Reworking an antibody against a phosphopantetheine carrier domain

The target in this talk was a phosphopantetheine attachment site domain from Bacteroidales, a small helical protein that may be one domain of a longer chain. Proteins of this family carry their cargo on a flexible phosphopantetheine arm.

Target sequence: MEELKKKLEDILDVETVNDEDVLEEFDYWDSLAILSIISMASESYKKTFKAADIRECKTIGDLCKLILN

The site combined two kinds of surface. Its helices offered Leu32, Ala33, Leu35, Ser36, Ser39 and Met40, with Asp10 and Ile11 nearby. Its loops offered Asp13, Val14, Glu15, Asp27, Tyr28 and Asp30, so much of the rim was acidic.

The binder was an antibody Fv, one heavy and one light variable domain, numbered here sequentially along each chain.

Starting design, heavy then light: VH: EVQLVESGGGLVQPGGSLRLSCAASGFTDSNPATHWVRQAPGKGLEWVAVIYPAFGITAYADSVKGRFTISADTSKNTAYLQMNSLRAEDTAVYYCARASSLGSRRMSYWGQGTLVTVSS VL: DIQMTQSPSSLSASVGDRVTITCRASQDVKNQVAWYQQKPGKAPKLLIYSASSLQSGVPSRFSGSGSGTDFTLTISSLQPEDFATYYCQQKLPYPYTFGQGTKVEIK

In the starting model, heavy Tyr52 and Phe55, both in CDR-H2, covered the greasy helix around target Leu32. In CDR-H3, heavy Arg105 reached Tyr28 and Asp30, while Arg106 paired with Asp10 and Asp13. The light chain met the acidic loops through Lys30, Gln32, Ser50 and Lys91. Every structure and every verdict here was computed, and no experiment stands behind any of them.

Each variant was built on the working design, the best one so far, and compared with it.

1. The first variant carried two heavy-chain edits, tyrosine 52 to leucine in CDR-H2 and arginine 106 to serine in CDR-H3. Had they gone ahead, the working design was predicted to be much the better binder, so neither was kept. Tyr52 had lain against target Leu32, and Arg106 had formed salt bridges with Asp10 and Asp13. The model found no reliable placement for the variant. Serine has no charge to offer two aspartates, which probably hurt, though the edits were not separated.

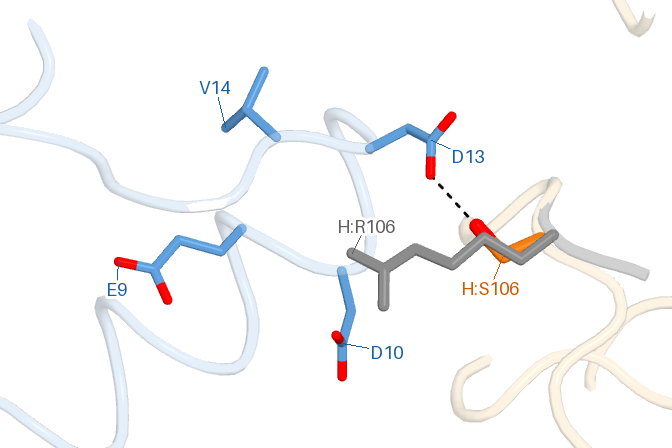
Heavy arginine 106 to serine, near target Glu9, Asp10, Asp13 and Val14, with the old side chain gray, the new one orange and the target's residues blue. In every panel, a dashed line is a polar contact in that particular model; some don't hold up in repeat predictions, and the text doesn't count them.

2. The next variant paired heavy arginine 105 to threonine, in CDR-H3, with light tyrosine 49 to aspartate, in the framework. The predicted consequence for complex formation was a large loss, and the working design stood. Arg105 had bonded to the backbone of target Tyr28, rested on Tyr28 and Leu32, and paired with Asp30. Light Tyr49 had only grazed Asp13, Val14 and Glu15. Threonine is short and uncharged, so it likely could not replace the arginine, but the new aspartate may share the blame.

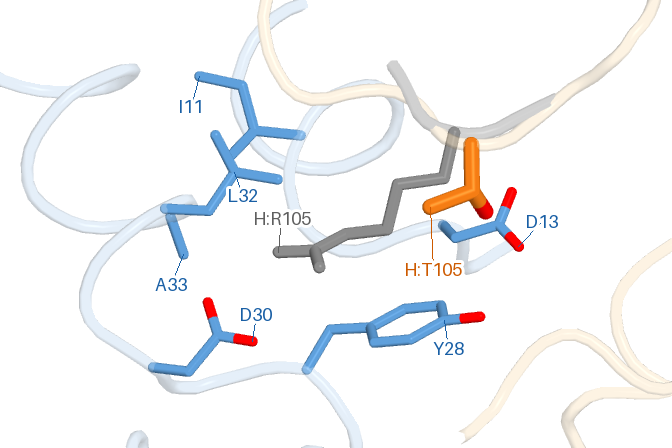
Heavy arginine 105 to threonine, laid onto the earlier design's pose, with target Ile11, Asp13, Tyr28, Asp30, Leu32 and Ala33.

3. Then came two light-chain edits, tyrosine 49 to aspartate again and serine 53 to aspartate in CDR-L2. The model suggested that they left affinity for the target far lower than before, and both were dropped. Tyr49 and Ser53 had each made only light contact, Ser53 with target Glu15. Two new negative charges beside Asp13 and Glu15 would be expected to repel, a plausible reason that the pose was lost.

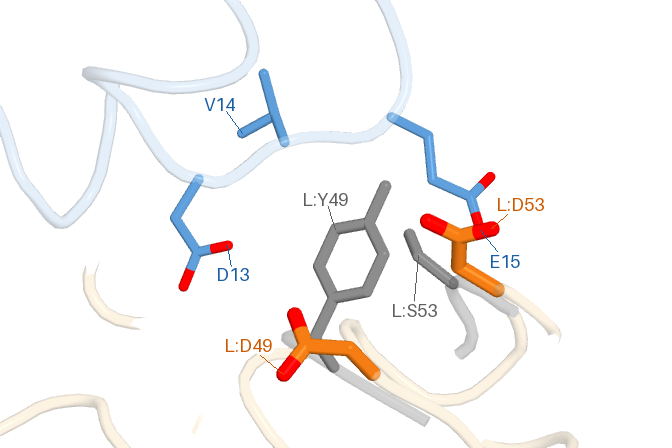
Light tyrosine 49 to aspartate and serine 53 to aspartate, with target Asp13, Val14 and Glu15.

4. The fourth variant changed heavy tyrosine 52 to serine and heavy serine 104, in CDR-H3, to aspartate. With these edits in place, the working design was again predicted to be the better binder by a wide margin, and it was retained. Tyr52 had covered target Leu32, while Ser104 had brushed Asp10. Serine offers little greasy surface, and aspartate puts like charge near like. Either could have contributed to the unreliable pose.

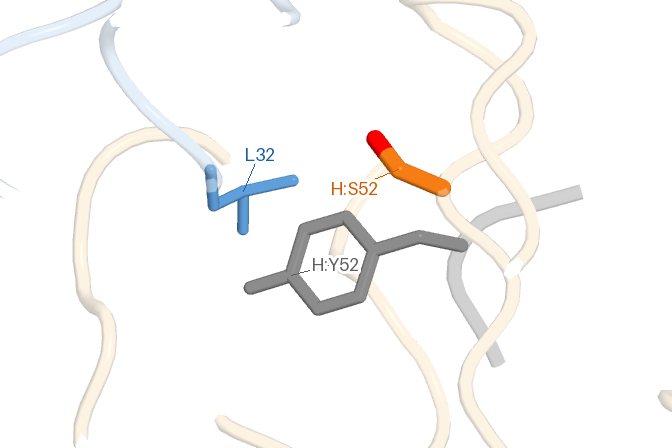
Heavy tyrosine 52 to serine, with target Leu32.

5. Three edits came together next: heavy phenylalanine 55 to tryptophan, light serine 53 to arginine, and light leucine 92 to threonine in CDR-L3. The predicted consequence for complex formation was a loss, plain but not drastic, and none was carried forward. Locally, there were gains. Trp55 kept the contacts with Leu32, Leu35 and Ser36 and added Ser39, and Arg53 paired with Glu15. Elsewhere, light Lys91 lost its salt bridge with Asp13 and its backbone bond to Tyr28, and Gln32 lost its bond to Asp27. The new contacts perhaps did not repay those losses.

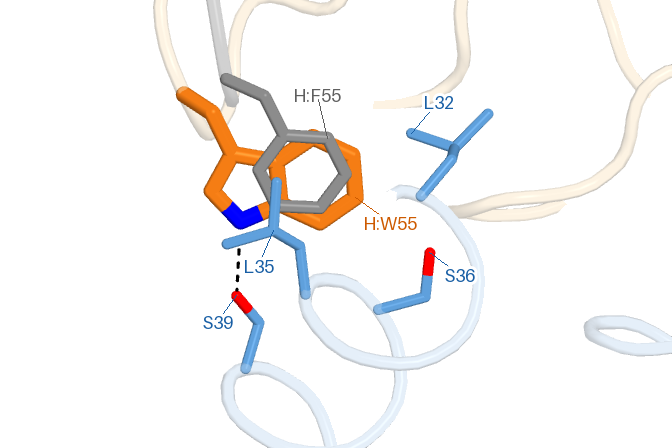
Heavy phenylalanine 55 to tryptophan, with target Leu32, Leu35, Ser36 and Ser39.

6. This variant made heavy serine 104 an asparagine and light glutamine 32, in CDR-L1, a lysine. The model suggested that the pair left affinity for the target higher than before, and both edits entered the working design. Asn104 bonded to the backbone of target Asp10, which Ser104 had merely touched. Lys32 still lay on Asp27 and Tyr28 but gave up glutamine's hydrogen bonds. The longer polar side chain at 104 may have helped, though the two effects could not be untangled.

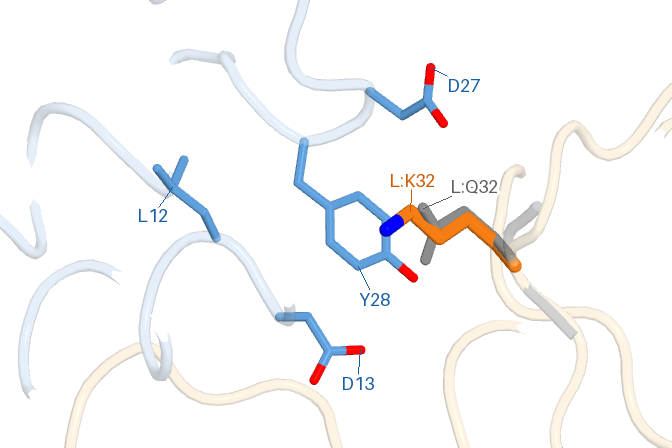
Light glutamine 32 to lysine, with target Leu12, Asp13, Asp27 and Tyr28.

7. Next, heavy serine 101, in CDR-H3, became proline and light tyrosine 49 became aspartate. If these edits went ahead, the working design was expected to be far the better binder, so it stayed unchanged. By now Ser101 only skimmed target Asp10, and Tyr49 only skimmed Asp13 and Glu15. No trustworthy pose came back. The acid beside acids is again a likely contributor, while proline's share remained unknown.

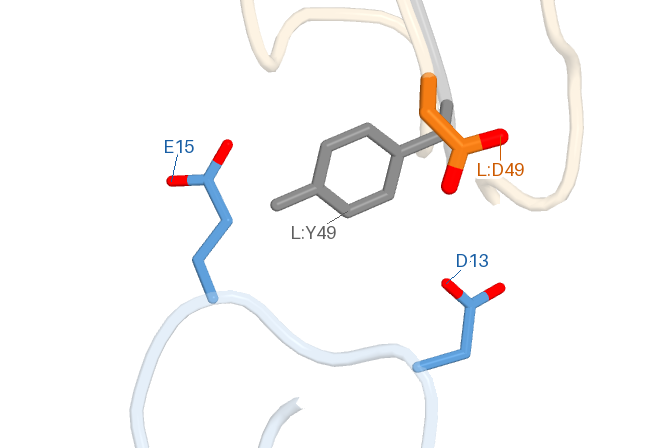
Light tyrosine 49 to aspartate, with target Asp13 and Glu15.

8. Three neighbours in CDR-H3 changed at once: heavy asparagine 104 to histidine, arginine 105 to phenylalanine and arginine 106 to histidine. The predicted consequence for complex formation was a large loss, and all three were discarded. The working design had Asn104 on the backbone of Asp10, Arg105 on Tyr28, Leu32 and Asp30, and Arg106 on Asp10 and Asp13. Phenylalanine cannot form a salt bridge, which probably mattered facing Asp30, but no single edit can be blamed.

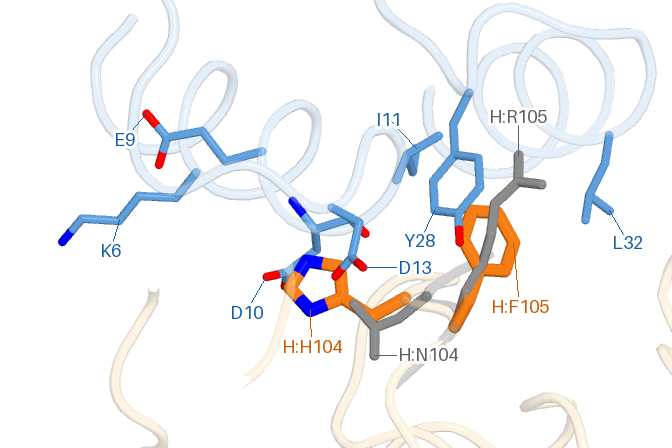
Heavy arginine 105 to phenylalanine and asparagine 104 to histidine, laid onto the earlier design's pose, with target residues including Asp10, Asp13, Tyr28 and Leu32.

9. The ninth variant turned heavy leucine 102, in CDR-H3, into phenylalanine and light tyrosine 49 into tryptophan. The model suggested that affinity for the target became higher than before, and both edits were carried forward. Leu102 had touched Ile11, Ser36 and Ser39 lightly; Phe102 settled firmly on the two serines. Trp49 now covered Asp13, Val14 and Glu15, and heavy Asn104 gained a bond to Asp13. Larger aromatic surfaces likely filled both places better, although the edits were tested only together.

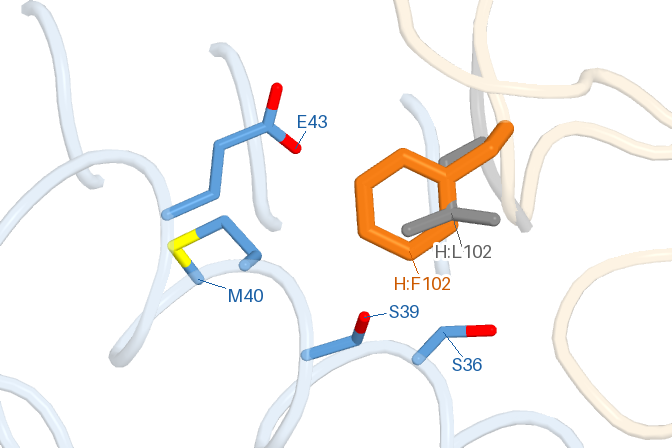
Heavy leucine 102 to phenylalanine, with target Ser36, Ser39, Met40 and Glu43.

10. Heavy phenylalanine 55 to tryptophan returned, now beside heavy asparagine 104 to arginine. Against this variant, the working design was predicted to be much the better binder, and it held its place. Trp55 kept Leu32, Leu35 and Ser36 but lost Ser39. Arg104 formed a salt bridge with Asp10, yet Asn104's bonds to the Asp10 backbone and to Asp13 were gone. These modest exchanges do not fully explain so large a drop.

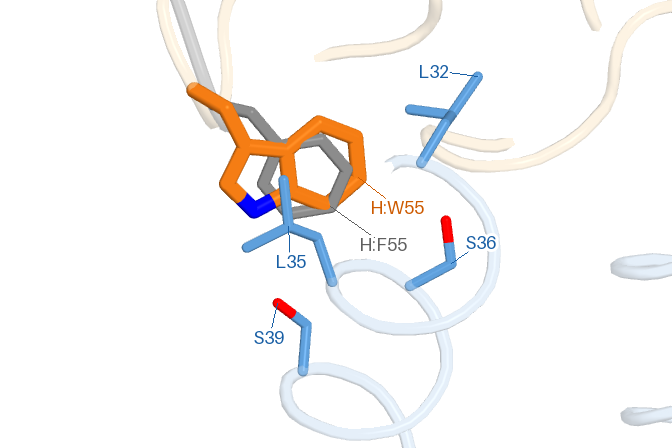
Heavy phenylalanine 55 to tryptophan, with target Leu32, Leu35, Ser36 and Ser39.

11. Here heavy phenylalanine 55 became arginine, heavy phenylalanine 102 became asparagine, and light leucine 92 became proline. The predicted consequence for complex formation was a large loss, and nothing was kept. Phe55 had covered Leu32, Leu35, Ser36 and Ser39, and Phe102 had lain on the same two serines. Light Leu92 had only a faint touch on Tyr28. Replacing two aromatic rings with polar groups probably stripped the helix of its cover, and the pose became unreliable.

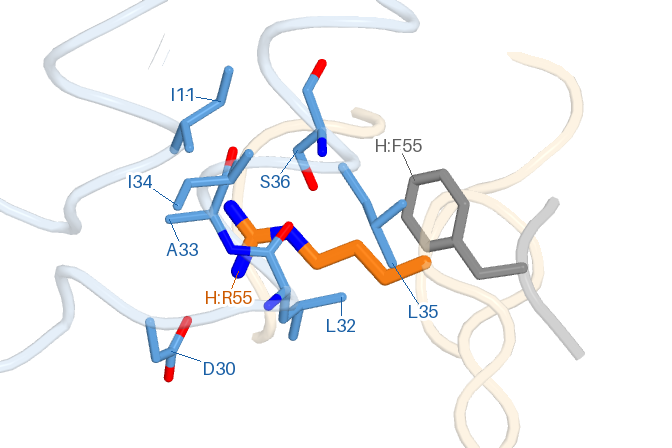
Heavy phenylalanine 55 to arginine, laid onto the earlier design's pose, with target residues including Leu32, Leu35 and Ser36.

12. Two more edits followed, heavy asparagine 31 to tyrosine in CDR-H1 and light leucine 54 to isoleucine in CDR-L2. The model suggested that they left affinity for the target about where it was, and the working design was not updated. Neither position held a steady contact before or after, which fits the flat result. Light Ser50 did gain a bond to Asp13, with no evident benefit.

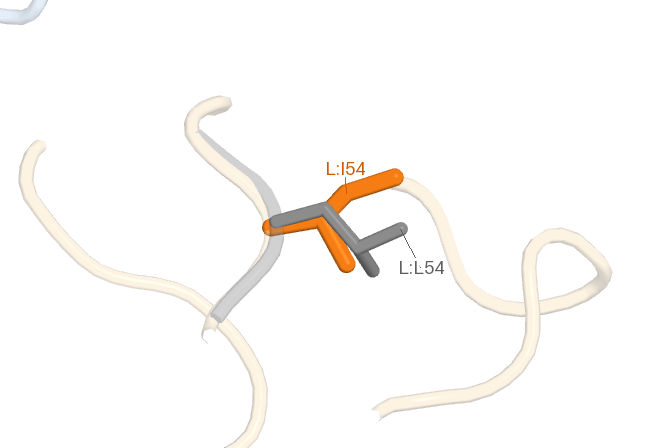
Light leucine 54 to isoleucine, with no target residue close enough to be drawn.

13. The next variant combined heavy tyrosine 52 to methionine with heavy arginine 105 to lysine. With both in place, the working design was predicted to be far the better binder, so both were rejected. Met52 still rested on Leu32. Lys105 kept only Tyr28, losing the backbone bond there, Leu32 and the salt bridge with Asp30. Positive charge alone apparently did not suffice at 105, though methionine's part was not isolated.

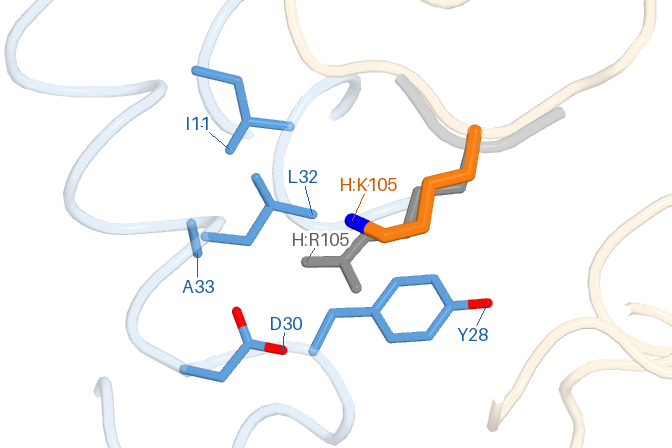
Heavy arginine 105 to lysine, with target Ile11, Tyr28, Asp30, Leu32 and Ala33.

14. Heavy asparagine 31 to tyrosine came back, joined by light asparagine 31 to arginine and light lysine 32 to glutamine, both in CDR-L1. The predicted consequence for complex formation was a gain, and all three edits joined the working design. Light Arg31 bonded to Asp27 through its own backbone, and Gln32 recovered its bonds to Asp27 and Tyr28. Heavy Tyr31 still touched nothing steadily. Arginine's positive charge near Asp27 may also have helped, but the credit stays shared.

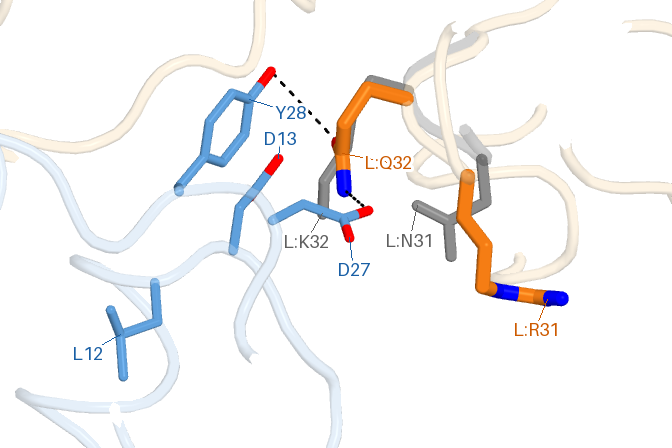
Light lysine 32 to glutamine and asparagine 31 to arginine, with target Leu12, Asp13, Asp27 and Tyr28.

15. Heavy arginine 105 to glutamine was then tried with heavy serine 108 to threonine, also in CDR-H3. The model suggested that affinity for the target fell far below its earlier level, and the edits were set aside. Position 108 had no steady contact in either form, so suspicion falls mainly on 105. Gln105 kept Tyr28 but lost Leu32 and the salt bridge with Asp30, as an uncharged side chain must. Light Ser50 also lost its bond to the Asp13 backbone.

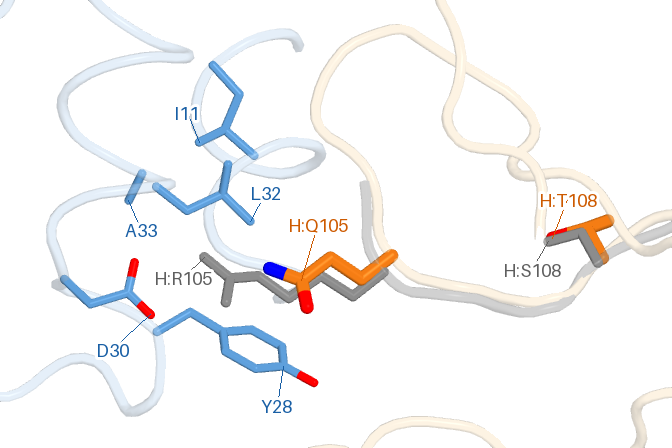
Heavy arginine 105 to glutamine and serine 108 to threonine, with target Ile11, Tyr28, Asp30, Leu32 and Ala33.

16. Another variant placed glutamine at both heavy 104 and heavy 105, replacing asparagine and arginine. Had it gone ahead, the working design was predicted to be much the better binder, and it was left as it was. Gln104 bonded to Asp10 and lay against it, but the bond to Asp13 disappeared. Gln105 again held only Tyr28. Loss of the charge facing Asp30 is the likeliest common thread with the previous variant.

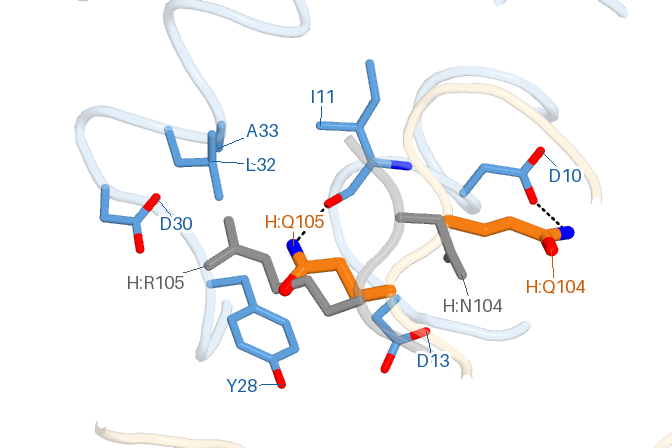
Heavy arginine 105 to glutamine and asparagine 104 to glutamine, with target residues including Asp10, Asp13, Tyr28, Asp30 and Leu32.

That was the last variant. The best design overall was the working design as variant 14 left it, predicted to be a far better binder than the start. It differed by heavy Tyr31, Phe102 and Asn104, and by light Arg31 and Trp49; light position 32 had returned to glutamine.

Final design, heavy then light: VH: EVQLVESGGGLVQPGGSLRLSCAASGFTDSYPATHWVRQAPGKGLEWVAVIYPAFGITAYADSVKGRFTISADTSKNTAYLQMNSLRAEDTAVYYCARASSFGNRRMSYWGQGTLVTVSS VL: DIQMTQSPSSLSASVGDRVTITCRASQDVKRQVAWYQQKPGKAPKLLIWSASSLQSGVPSRFSGSGSGTDFTLTISSLQPEDFATYYCQQKLPYPYTFGQGTKVEIK

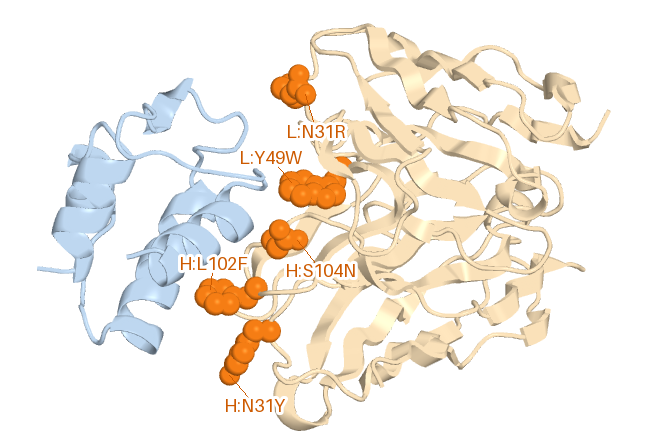
The whole final complex, with the target pale blue, the binder pale orange and the side chains that differ from the start shown as orange spheres.

What, then, does this target want from a binder? The predictions favor aromatic cover on the helix: heavy Tyr52 over Leu32, Phe55 across Leu32 to Ser39, and Phe102 on Ser36 and Ser39. No replacement tried at 52 or 55 was in a winning variant, even tryptophan at 55, though each had company. The acidic rim favors positive charge, above all heavy Arg105. Threonine, phenylalanine, lysine and glutamine there all accompanied large predicted losses. Heavy Arg106, facing Asp10 and Asp13, also looks worth keeping, on thinner evidence. Heavy 104 seems to prefer asparagine, while light 49 seems to prefer a broad aromatic such as tryptophan. Light Arg31 and Gln32 make a promising pair beside Asp27. Above all, the predictions advise against adding acids next to Asp10, Asp13 and Glu15, and against trading an established network for one attractive new contact.